The target is translation initiation factor IF-1 from Chlorobium luteolum.

Target sequence: MAKEEAIEIEGVILEALPNAQFKVKLENSLEVLAHVSGKIRMHYIRILPGDKVKVQISPYDISKGRITYRYK

Starting nanobody, numbered sequentially along the chain: QVQLQESGGGLVQPGGSLRLSCAASGTILSRNITGWYRQAPGKERELVASIMPLGLTNYAESVEGRFTISRDNVKNTLYLQMNSLKPEDTAMYYCRDFTRRSWGQGTQVTVSS

A model of the two together, with the target as the first chain:
Amino acid sequence: MAKEEAIEIEGVILEALPNAQFKVKLENSLEVLAHVSGKIRMHYIRILPGDKVKVQISPYDISKGRITYRYK
Amino acid sequence: QVQLQESGGGLVQPGGSLRLSCAASGTILSRNITGWYRQAPGKERELVASIMPLGLTNYAESVEGRFTISRDNVKNTLYLQMNSLKPEDTAMYYCRDFTRRSWGQGTQVTVSS
């Protein structure tokens, strides 16, 4: 059966948007709108354009993602 | 221990065709975002094509219409069909599992008269 969890892929933040959303260019060159995970918010991790991130994407809605980790 | 093994490269004349294969072990390609990169001498590695678990594909502009990515889920193998090859397609071609962050060793494609 297809995995219930989202697909993971790395990306780079292109632009910060209102309401803790970000435009992210994924490694496979697709662009997605991503929100930060609760863990990112709870740890007060600031995310800026140019940051490398891990993004979770649903196989059923690839236009949106969730940022779960900031590298560095 | 993800292993990705490319094959199918070679020397071909302009206008010719090649089919690259990437046999995978230690990962299930149909569950991951996977694709092909290439790197010409002296240039940065560039994305050629990617395929999503449910089959959506994405291509670099330079290869769109000429290359086709596909996946055989039974054989756990990724393919790149390359048609109408040009000298600028000359590069080392790498299989990439974006989700597992794994690379193959590469297979050389040389397009020359």

All structures and binding outcomes here are computed predictions, not measurements.

## Mutant 1: R31N+P53R

The starting design is our first reference. Its R31, in CDR1, grazes target I7, and P53, in CDR2, packs against the same isoleucine. With R31N+P53R in place, the binder is predicted to bind far worse. No reliable pose emerges, so there are no new contacts to read. A long, charged arginine may be a poor substitute for a rigid proline beside I7, but the edits cannot be separated.

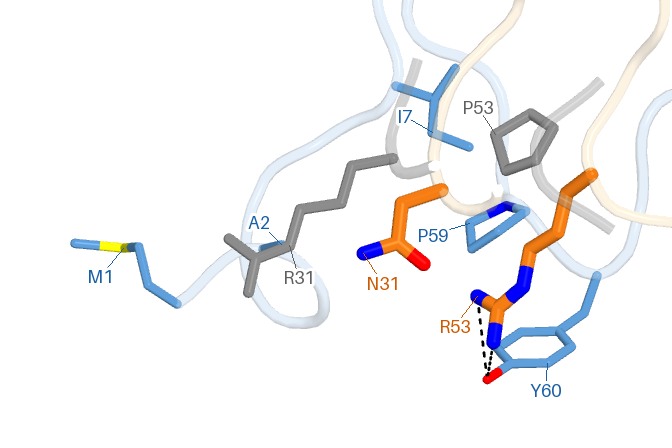
R31N+P53R near target I7, P59 and Y60, with old side chains gray, new ones orange and target residues blue. Only one of the repeated predictions is pictured each time, with dashes for its possible hydrogen bonds; a bond that most other predictions lack is treated as absent in the text.

## Mutant 2: M52Y

Binder M52, in CDR2, rests against target I62. If we introduce M52Y, we see tighter predicted binding, and this mutant becomes the reference. The tyrosine keeps I62, reaches target L30 and hydrogen-bonds to target N28, while binder I33 loses its contact with N28. Tyrosine probably suits this spot because it offers a ring to the aliphatic side chains and a hydroxyl to the neighboring amide.

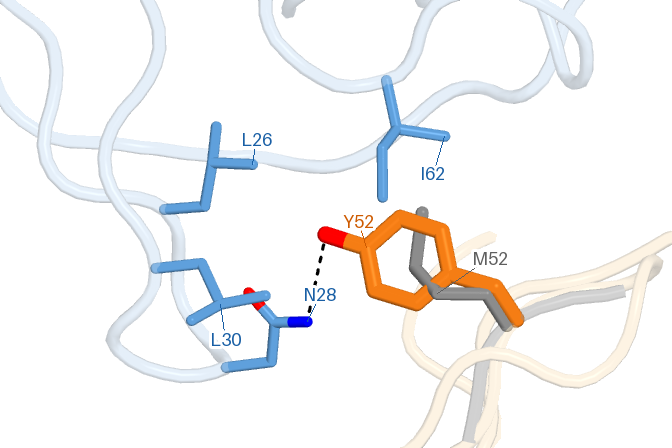
M52Y with target L26, N28, L30 and I62.

## Mutant 3: S50A+L56E

In CDR2, S50 hydrogen-bonds to and packs against target N28, and L56 lies on target I62. According to the prediction, S50A+L56E binds far worse than the reference. Alanine has no hydroxyl and hardly reaches N28, while glutamate still meets I62 but brings a charge to a nonpolar surface. Either could account for the loss.

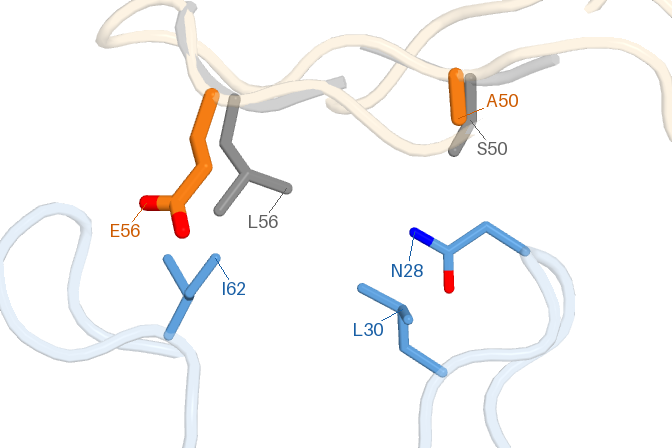
S50A+L56E with target N28, L30 and I62.

## Mutant 4: L54V

Binder L54, in CDR2, packs against P59 and Y60 in a target loop. The computed effect of L54V on binding is negative. Valine gives up both residues and only brushes target I62. It is still hydrophobic, so the likely problem is reach: it is a carbon shorter and branches closer to the backbone.

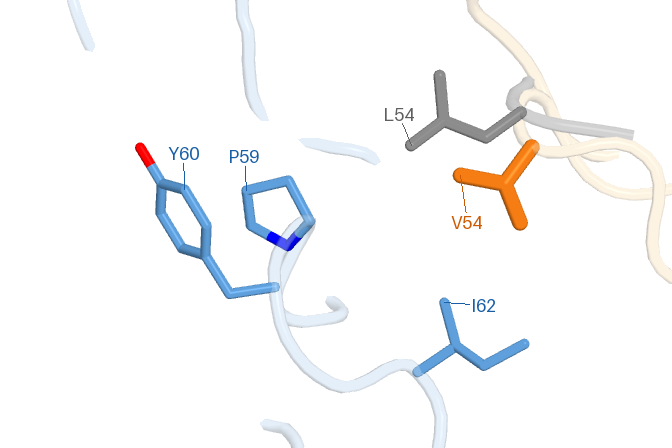
L54V with target P59, Y60 and I62.

## Mutant 5: S50Q+T99P

Binder S50 bonds to target N28, while T99, in CDR3, packs on target E8 and hydrogen-bonds to its backbone. Relative to the reference, S50Q+T99P is predicted to be very detrimental to binding. Glutamine bonds to both the side chain and backbone of N28, but binder N58 loses its own bond to that backbone and its contact with target L30. Proline touches E8 without bonding, and binder I33 leaves target I9. The larger residue at 50 may displace its neighbor, though the proline could matter as much.

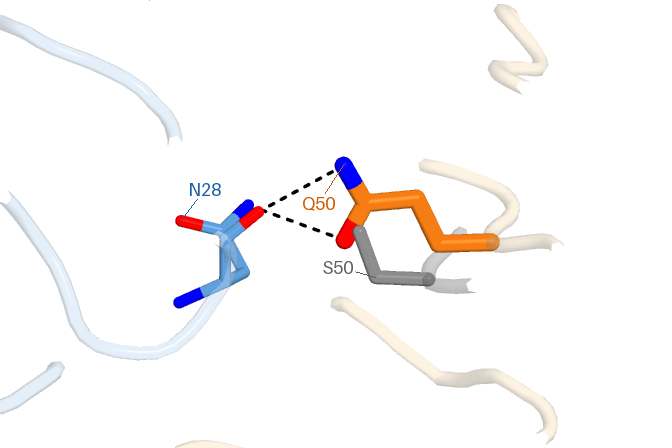
S50Q, one of the paired edits, with target N28.

## Mutant 6: T99V

This edit changes only binder T99, the partner of the target's E8 backbone. With T99V in place, the modelled binding is much weaker. Valine makes no hydrogen bond and just skims target I7 and E8. Elsewhere, binder L54 loses target P59 and Y52 gains packing on target N28. Valine is nearly threonine's shape, with a methyl for the hydroxyl, which points to the hydroxyl as the important feature.

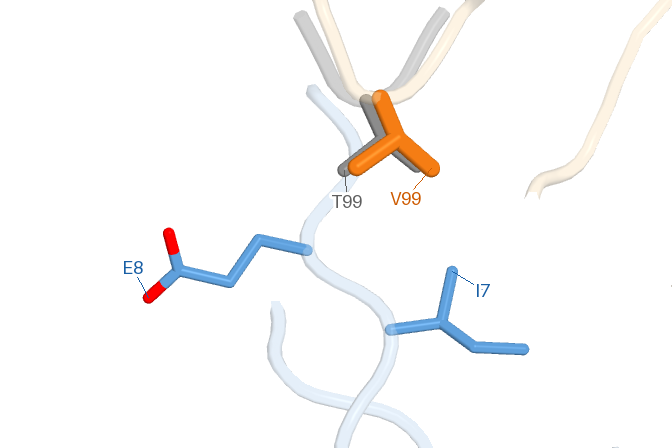
T99V with target I7 and E8.

## Mutant 7: Y52H+L54I

Binder Y52 bonds to target N28 and covers L30 and I62, while L54 sits on target P59 and Y60. If we introduce Y52H+L54I, we see far looser binding in the model. Both new side chains pack only on I62. Histidine is probably too short to span the tyrosine's site, and isoleucine, branched near the backbone like valine, also misses P59 and Y60. Their shares of the loss are unknown.

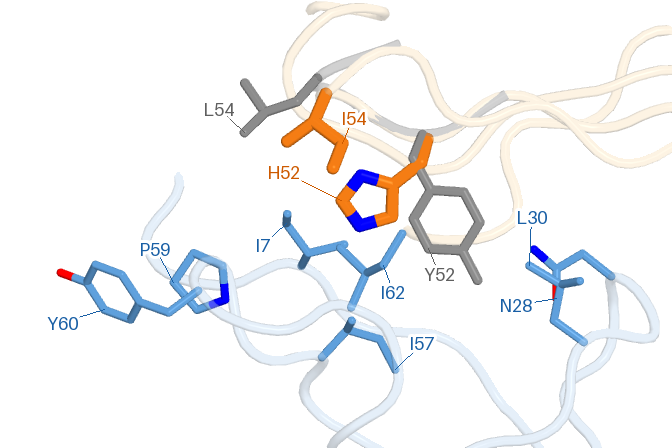
Y52H+L54I with target N28, L30, P59, Y60 and I62.

## Mutant 8: Y52L

Here binder Y52, which links target N28, L30 and I62, changes alone. According to the prediction, Y52L binds worse than the reference. Leucine keeps L30 and I62, and binder I33 regains N28, but the hydrogen bond from position 52 is gone. Nonpolar packing seems to supply only part of what tyrosine offers.

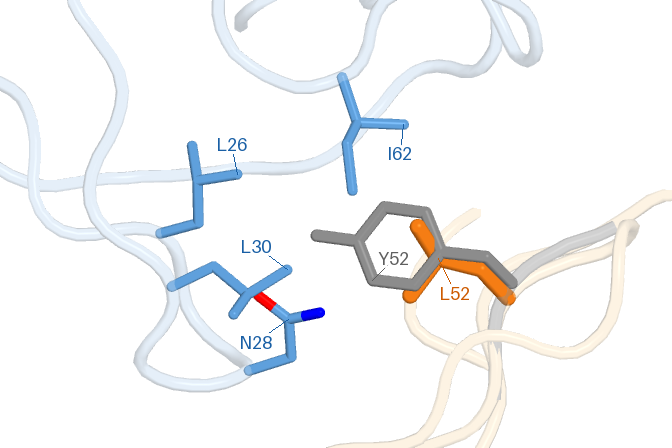
Y52L with target L26, N28, L30 and I62.

## Mutant 9: Y52W

Tryptophan puts a larger ring in place of binder Y52, on target L30 and I62 and beside N28. The predicted effect of Y52W on binding is strongly negative. The indole keeps L30 and I62 and adds target I7, L26 and I57, and binder I33 again touches N28, but the tyrosine's hydrogen bond is lost. Leucine loses that bond at less cost, so the contacts don't fully explain this; the bulk may simply fit poorly.

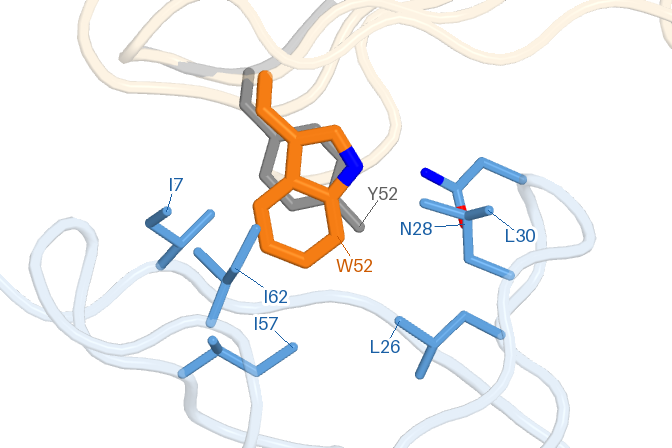
Y52W with target I7, L26, N28, L30, I57 and I62.

## Mutant 10: Y52N

Asparagine offers a small polar group where binder Y52 bonds to target N28 and packs on L30 and I62. Y52N is likely to be highly detrimental to binding, going by the model. The new residue scarcely meets I62, and although binder I33 recovers N28, L54 comes off target P59 and Y60. A short side chain here may leave the rest of CDR2 poorly seated.

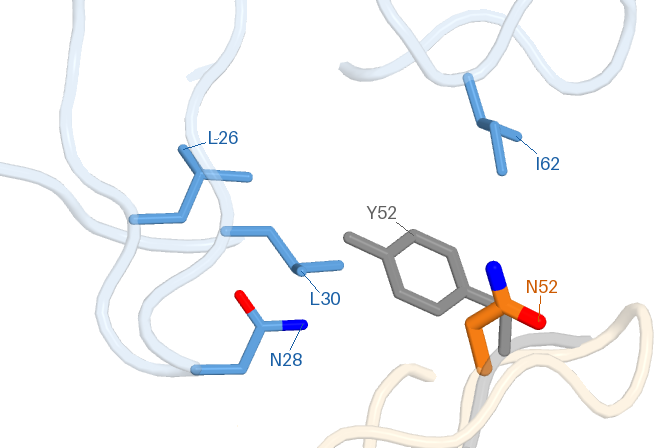
Y52N with target L26, N28, L30 and I62.

## Mutant 11: Y52F+R101G

Binder Y52 bonds to target N28, and R101, in CDR3, packs against target E10 and forms a salt bridge with it. With Y52F+R101G in place, the binder is expected to bind far worse. Phenylalanine preserves the packing on L30 and I62 but cannot make the hydrogen bond, and glycine has no lasting contact. The tyrosine hydroxyl and the salt bridge disappear together, so we cannot weigh either alone.

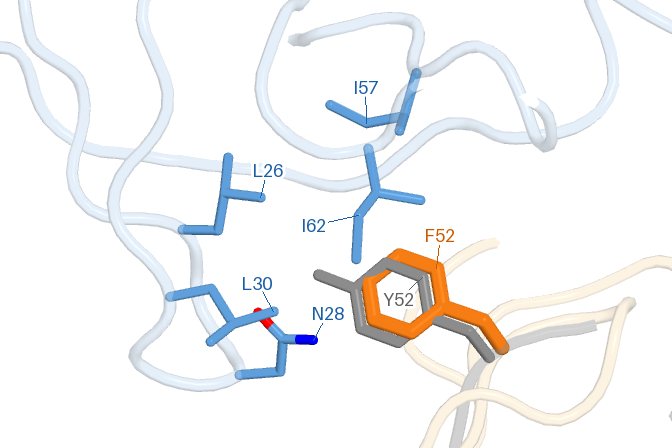
Y52F, one of the paired edits, with target N28, L30 and I62.

## Mutant 12: Y52Q

Glutamine is a longer amide in place of binder Y52, the partner of target N28, L30 and I62. If we introduce Y52Q, we see much looser predicted binding. Only I62 stays in contact with it. Binder I33 regains N28, but S50 loses its bond to that residue, and binder R101 comes close to the like-charged target K52. A flexible polar chain apparently cannot stand in for the ring and its hydroxyl.

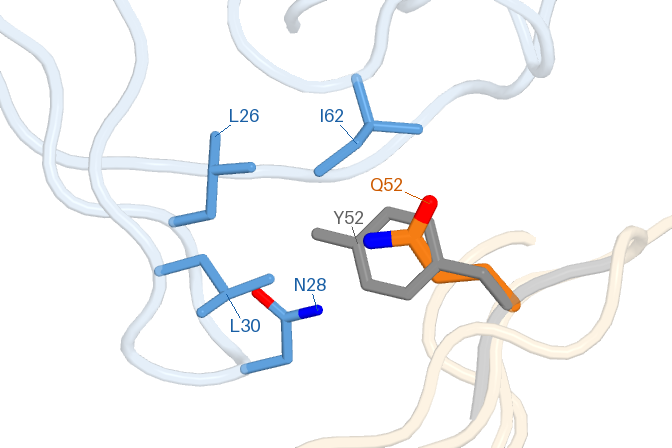
Y52Q with target L26, N28, L30 and I62.

## Mutant 13: I33V+F98M

Binder I33, in CDR1, packs on target I7 and I9, and F98, in CDR3, on target I9, E27 and N28. According to the prediction, I33V+F98M binds better than the reference, and it takes over that role with Y52 retained. Valine keeps I9 and trades I7 for N28, while methionine keeps the phenylalanine's partners. Binder Y52 now also packs on N28, and framework Y37 bonds to the side chain of target E27 instead of its backbone. Slimmer hydrophobic residues may let the binder settle around E27 and N28, but neither edit can be credited alone.

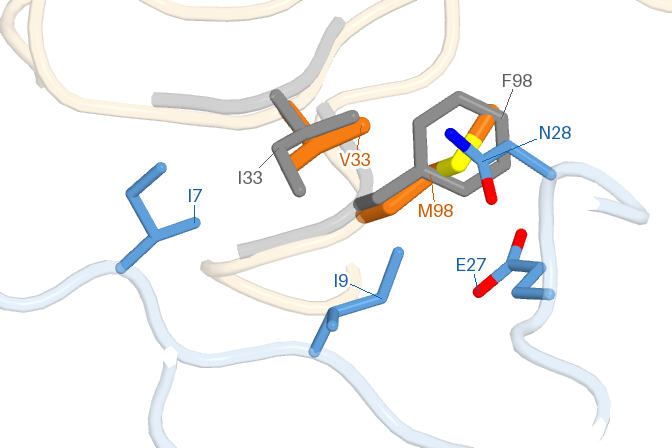
I33V+F98M with target I7, I9, E27 and N28.

## Mutant 14: S50A+T99K

In the new reference, S50 still hydrogen-bonds to target N28 and T99 to the backbone of target E8. The modelled effect of S50A+T99K on binding is sharply negative. Alanine is nearly out of contact, and lysine lies against E8 without forming a salt bridge. Binder N58 gains a bond to N28, Y52 reaches target I7 and R101 reaches target Y71, but these apparently do not make up for the lost hydroxyls.

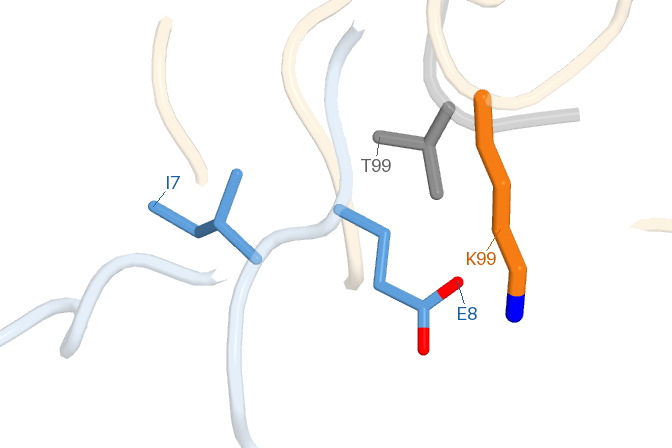
T99K, one of the paired edits, with target I7 and E8.

## Mutant 15: Y52N

This edit returns alongside V33 and M98, where binder Y52 bonds to target N28 and packs on N28, L30 and I62. Relative to the reference, Y52N is predicted to be very detrimental to binding. Asparagine holds no steady contact. Binder S50 loses its bond to N28, L54 leaves target Y60 and L56 leaves I62, while R101 picks up target Y71. Again, the tyrosine seems to support its CDR2 neighbors.

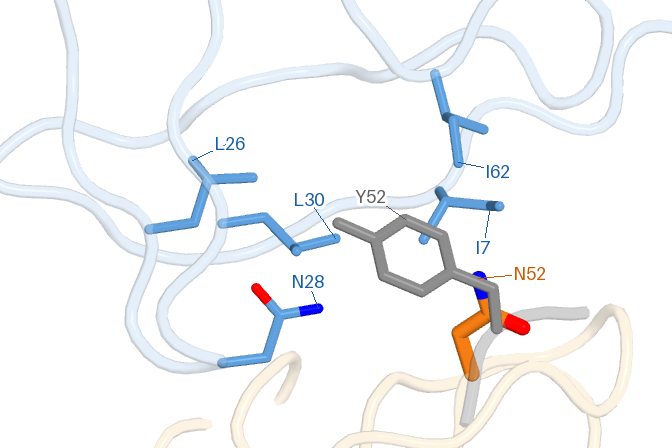
Y52N with target I7, L26, N28, L30 and I62.

## Mutant 16: P53N+T99E

Binder P53 packs on target I7, and T99 bonds to the backbone of target E8. With P53N+T99E in place, predicted binding is far weaker. Asparagine keeps I7, adds target P59 and bonds to the backbone of target E5. Glutamate retains a bond to the E8 backbone but puts like charges side by side. Binder V33 shifts from N28 to I7, Y52 also meets I7, and R101 trades packing on target E10 for Y71. Repulsion is a plausible cause, as is losing proline's rigidity.

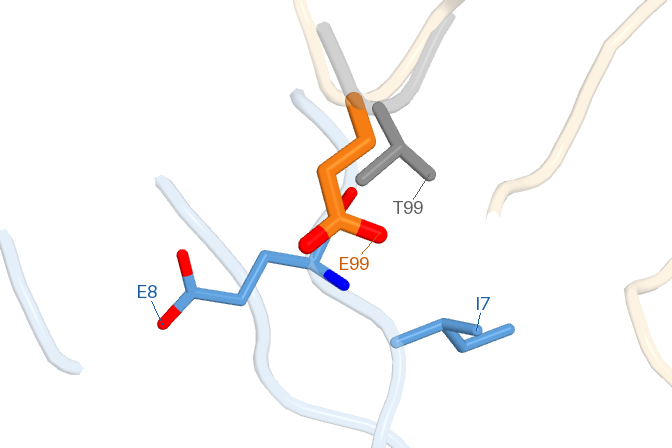
T99E, one of the paired edits, with target I7 and E8.

## Mutant 17: Y52E+L56M

Binder Y52 spans target N28, L30 and I62, with L56 also on I62. If we introduce Y52E+L56M, we see far looser computed binding. Glutamate still bonds to N28 and touches I62, and methionine covers L30 and I62. However, binder S50 loses its bond to N28, N58 leaves L30, and R101 packs on target Y71 instead of E10. A hydrogen bond from 52 is apparently not enough here, perhaps because it brings a charge to a nonpolar patch, though methionine may contribute.

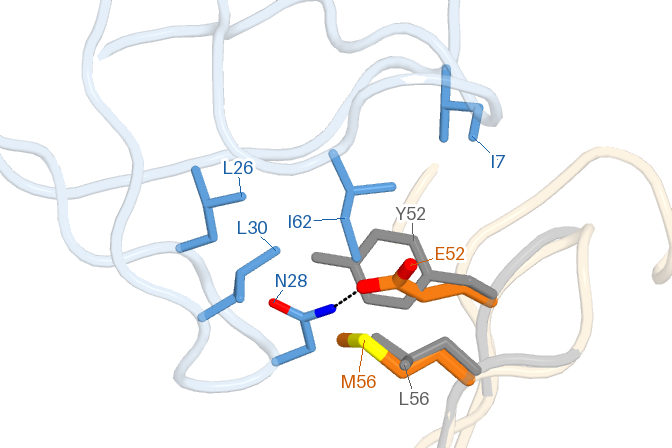
Y52E+L56M with target N28, L30 and I62.

## Mutant 18: V33Q+T99N

Binder V33 packs on target I9 and N28, and T99 holds the backbone of target E8. According to the prediction, V33Q+T99N binds far worse than the reference. The model finds no dependable pose, so contacts cannot explain the result. Glutamine may be too long and polar beside I9, and asparagine may not reproduce threonine's geometry.

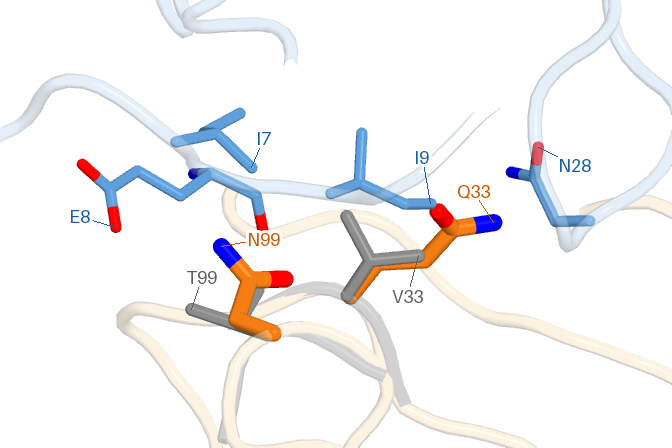
V33Q+T99N laid onto the reference pose, with target I7, E8, I9 and N28.

## What the target wants

The best design is mutant 13, which carries I33V+M52Y+F98M. It is predicted to bind far better than the start, with a confidently modelled interface.

Final sequence: QVQLQESGGGLVQPGGSLRLSCAASGTILSRNVTGWYRQAPGKERELVASIYPLGLTNYAESVEGRFTISRDNVKNTLYLQMNSLKPEDTAMYYCRDMTRRSWGQGTQVTVSS

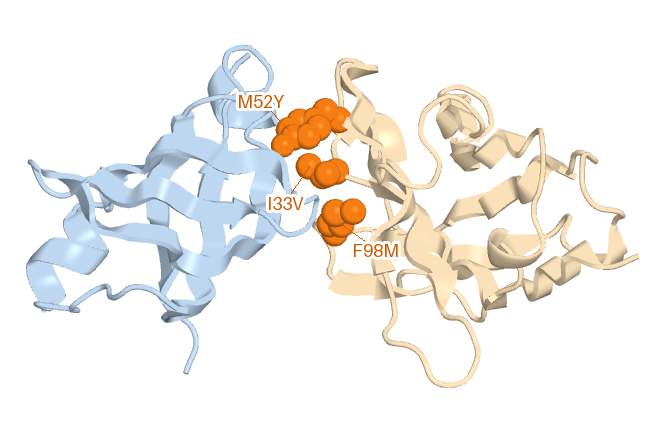
The whole final complex, with the target pale blue, the binder pale orange and the side chains that differ from the start as orange spheres.

The predictions favor a binder gathered around target N28, with hydrogen bonds from S50, Y52 and N58 and packing from V33, L47 and M98. At 52 they favor tyrosine, which joins that polar network to target L30 and I62. Methionine and leucine fall short, while tryptophan, asparagine and glutamine fall far short. At 54, leucine reaches target P59 and Y60 where valine and isoleucine do not. The smaller hydrophobic residues V33 and M98 are favored as a pair over target I9.

At 99 the predictions favor threonine, whose hydroxyl appears to anchor the target's E8 backbone. The acidic target residues are met by binder R96 and Y37 at E27 and by R101 at E10, although R96 and Y37 are never varied. S50, P53, L56 and R101 look worth keeping, with the caution that they change only in paired edits.

What to avoid, on this evidence, is stripping the hydroxyl from 52 or 99, shortening 54, and probably placing acidic residues against target I62 or beside E8. Extra contacts alone are no guide to better predicted binding.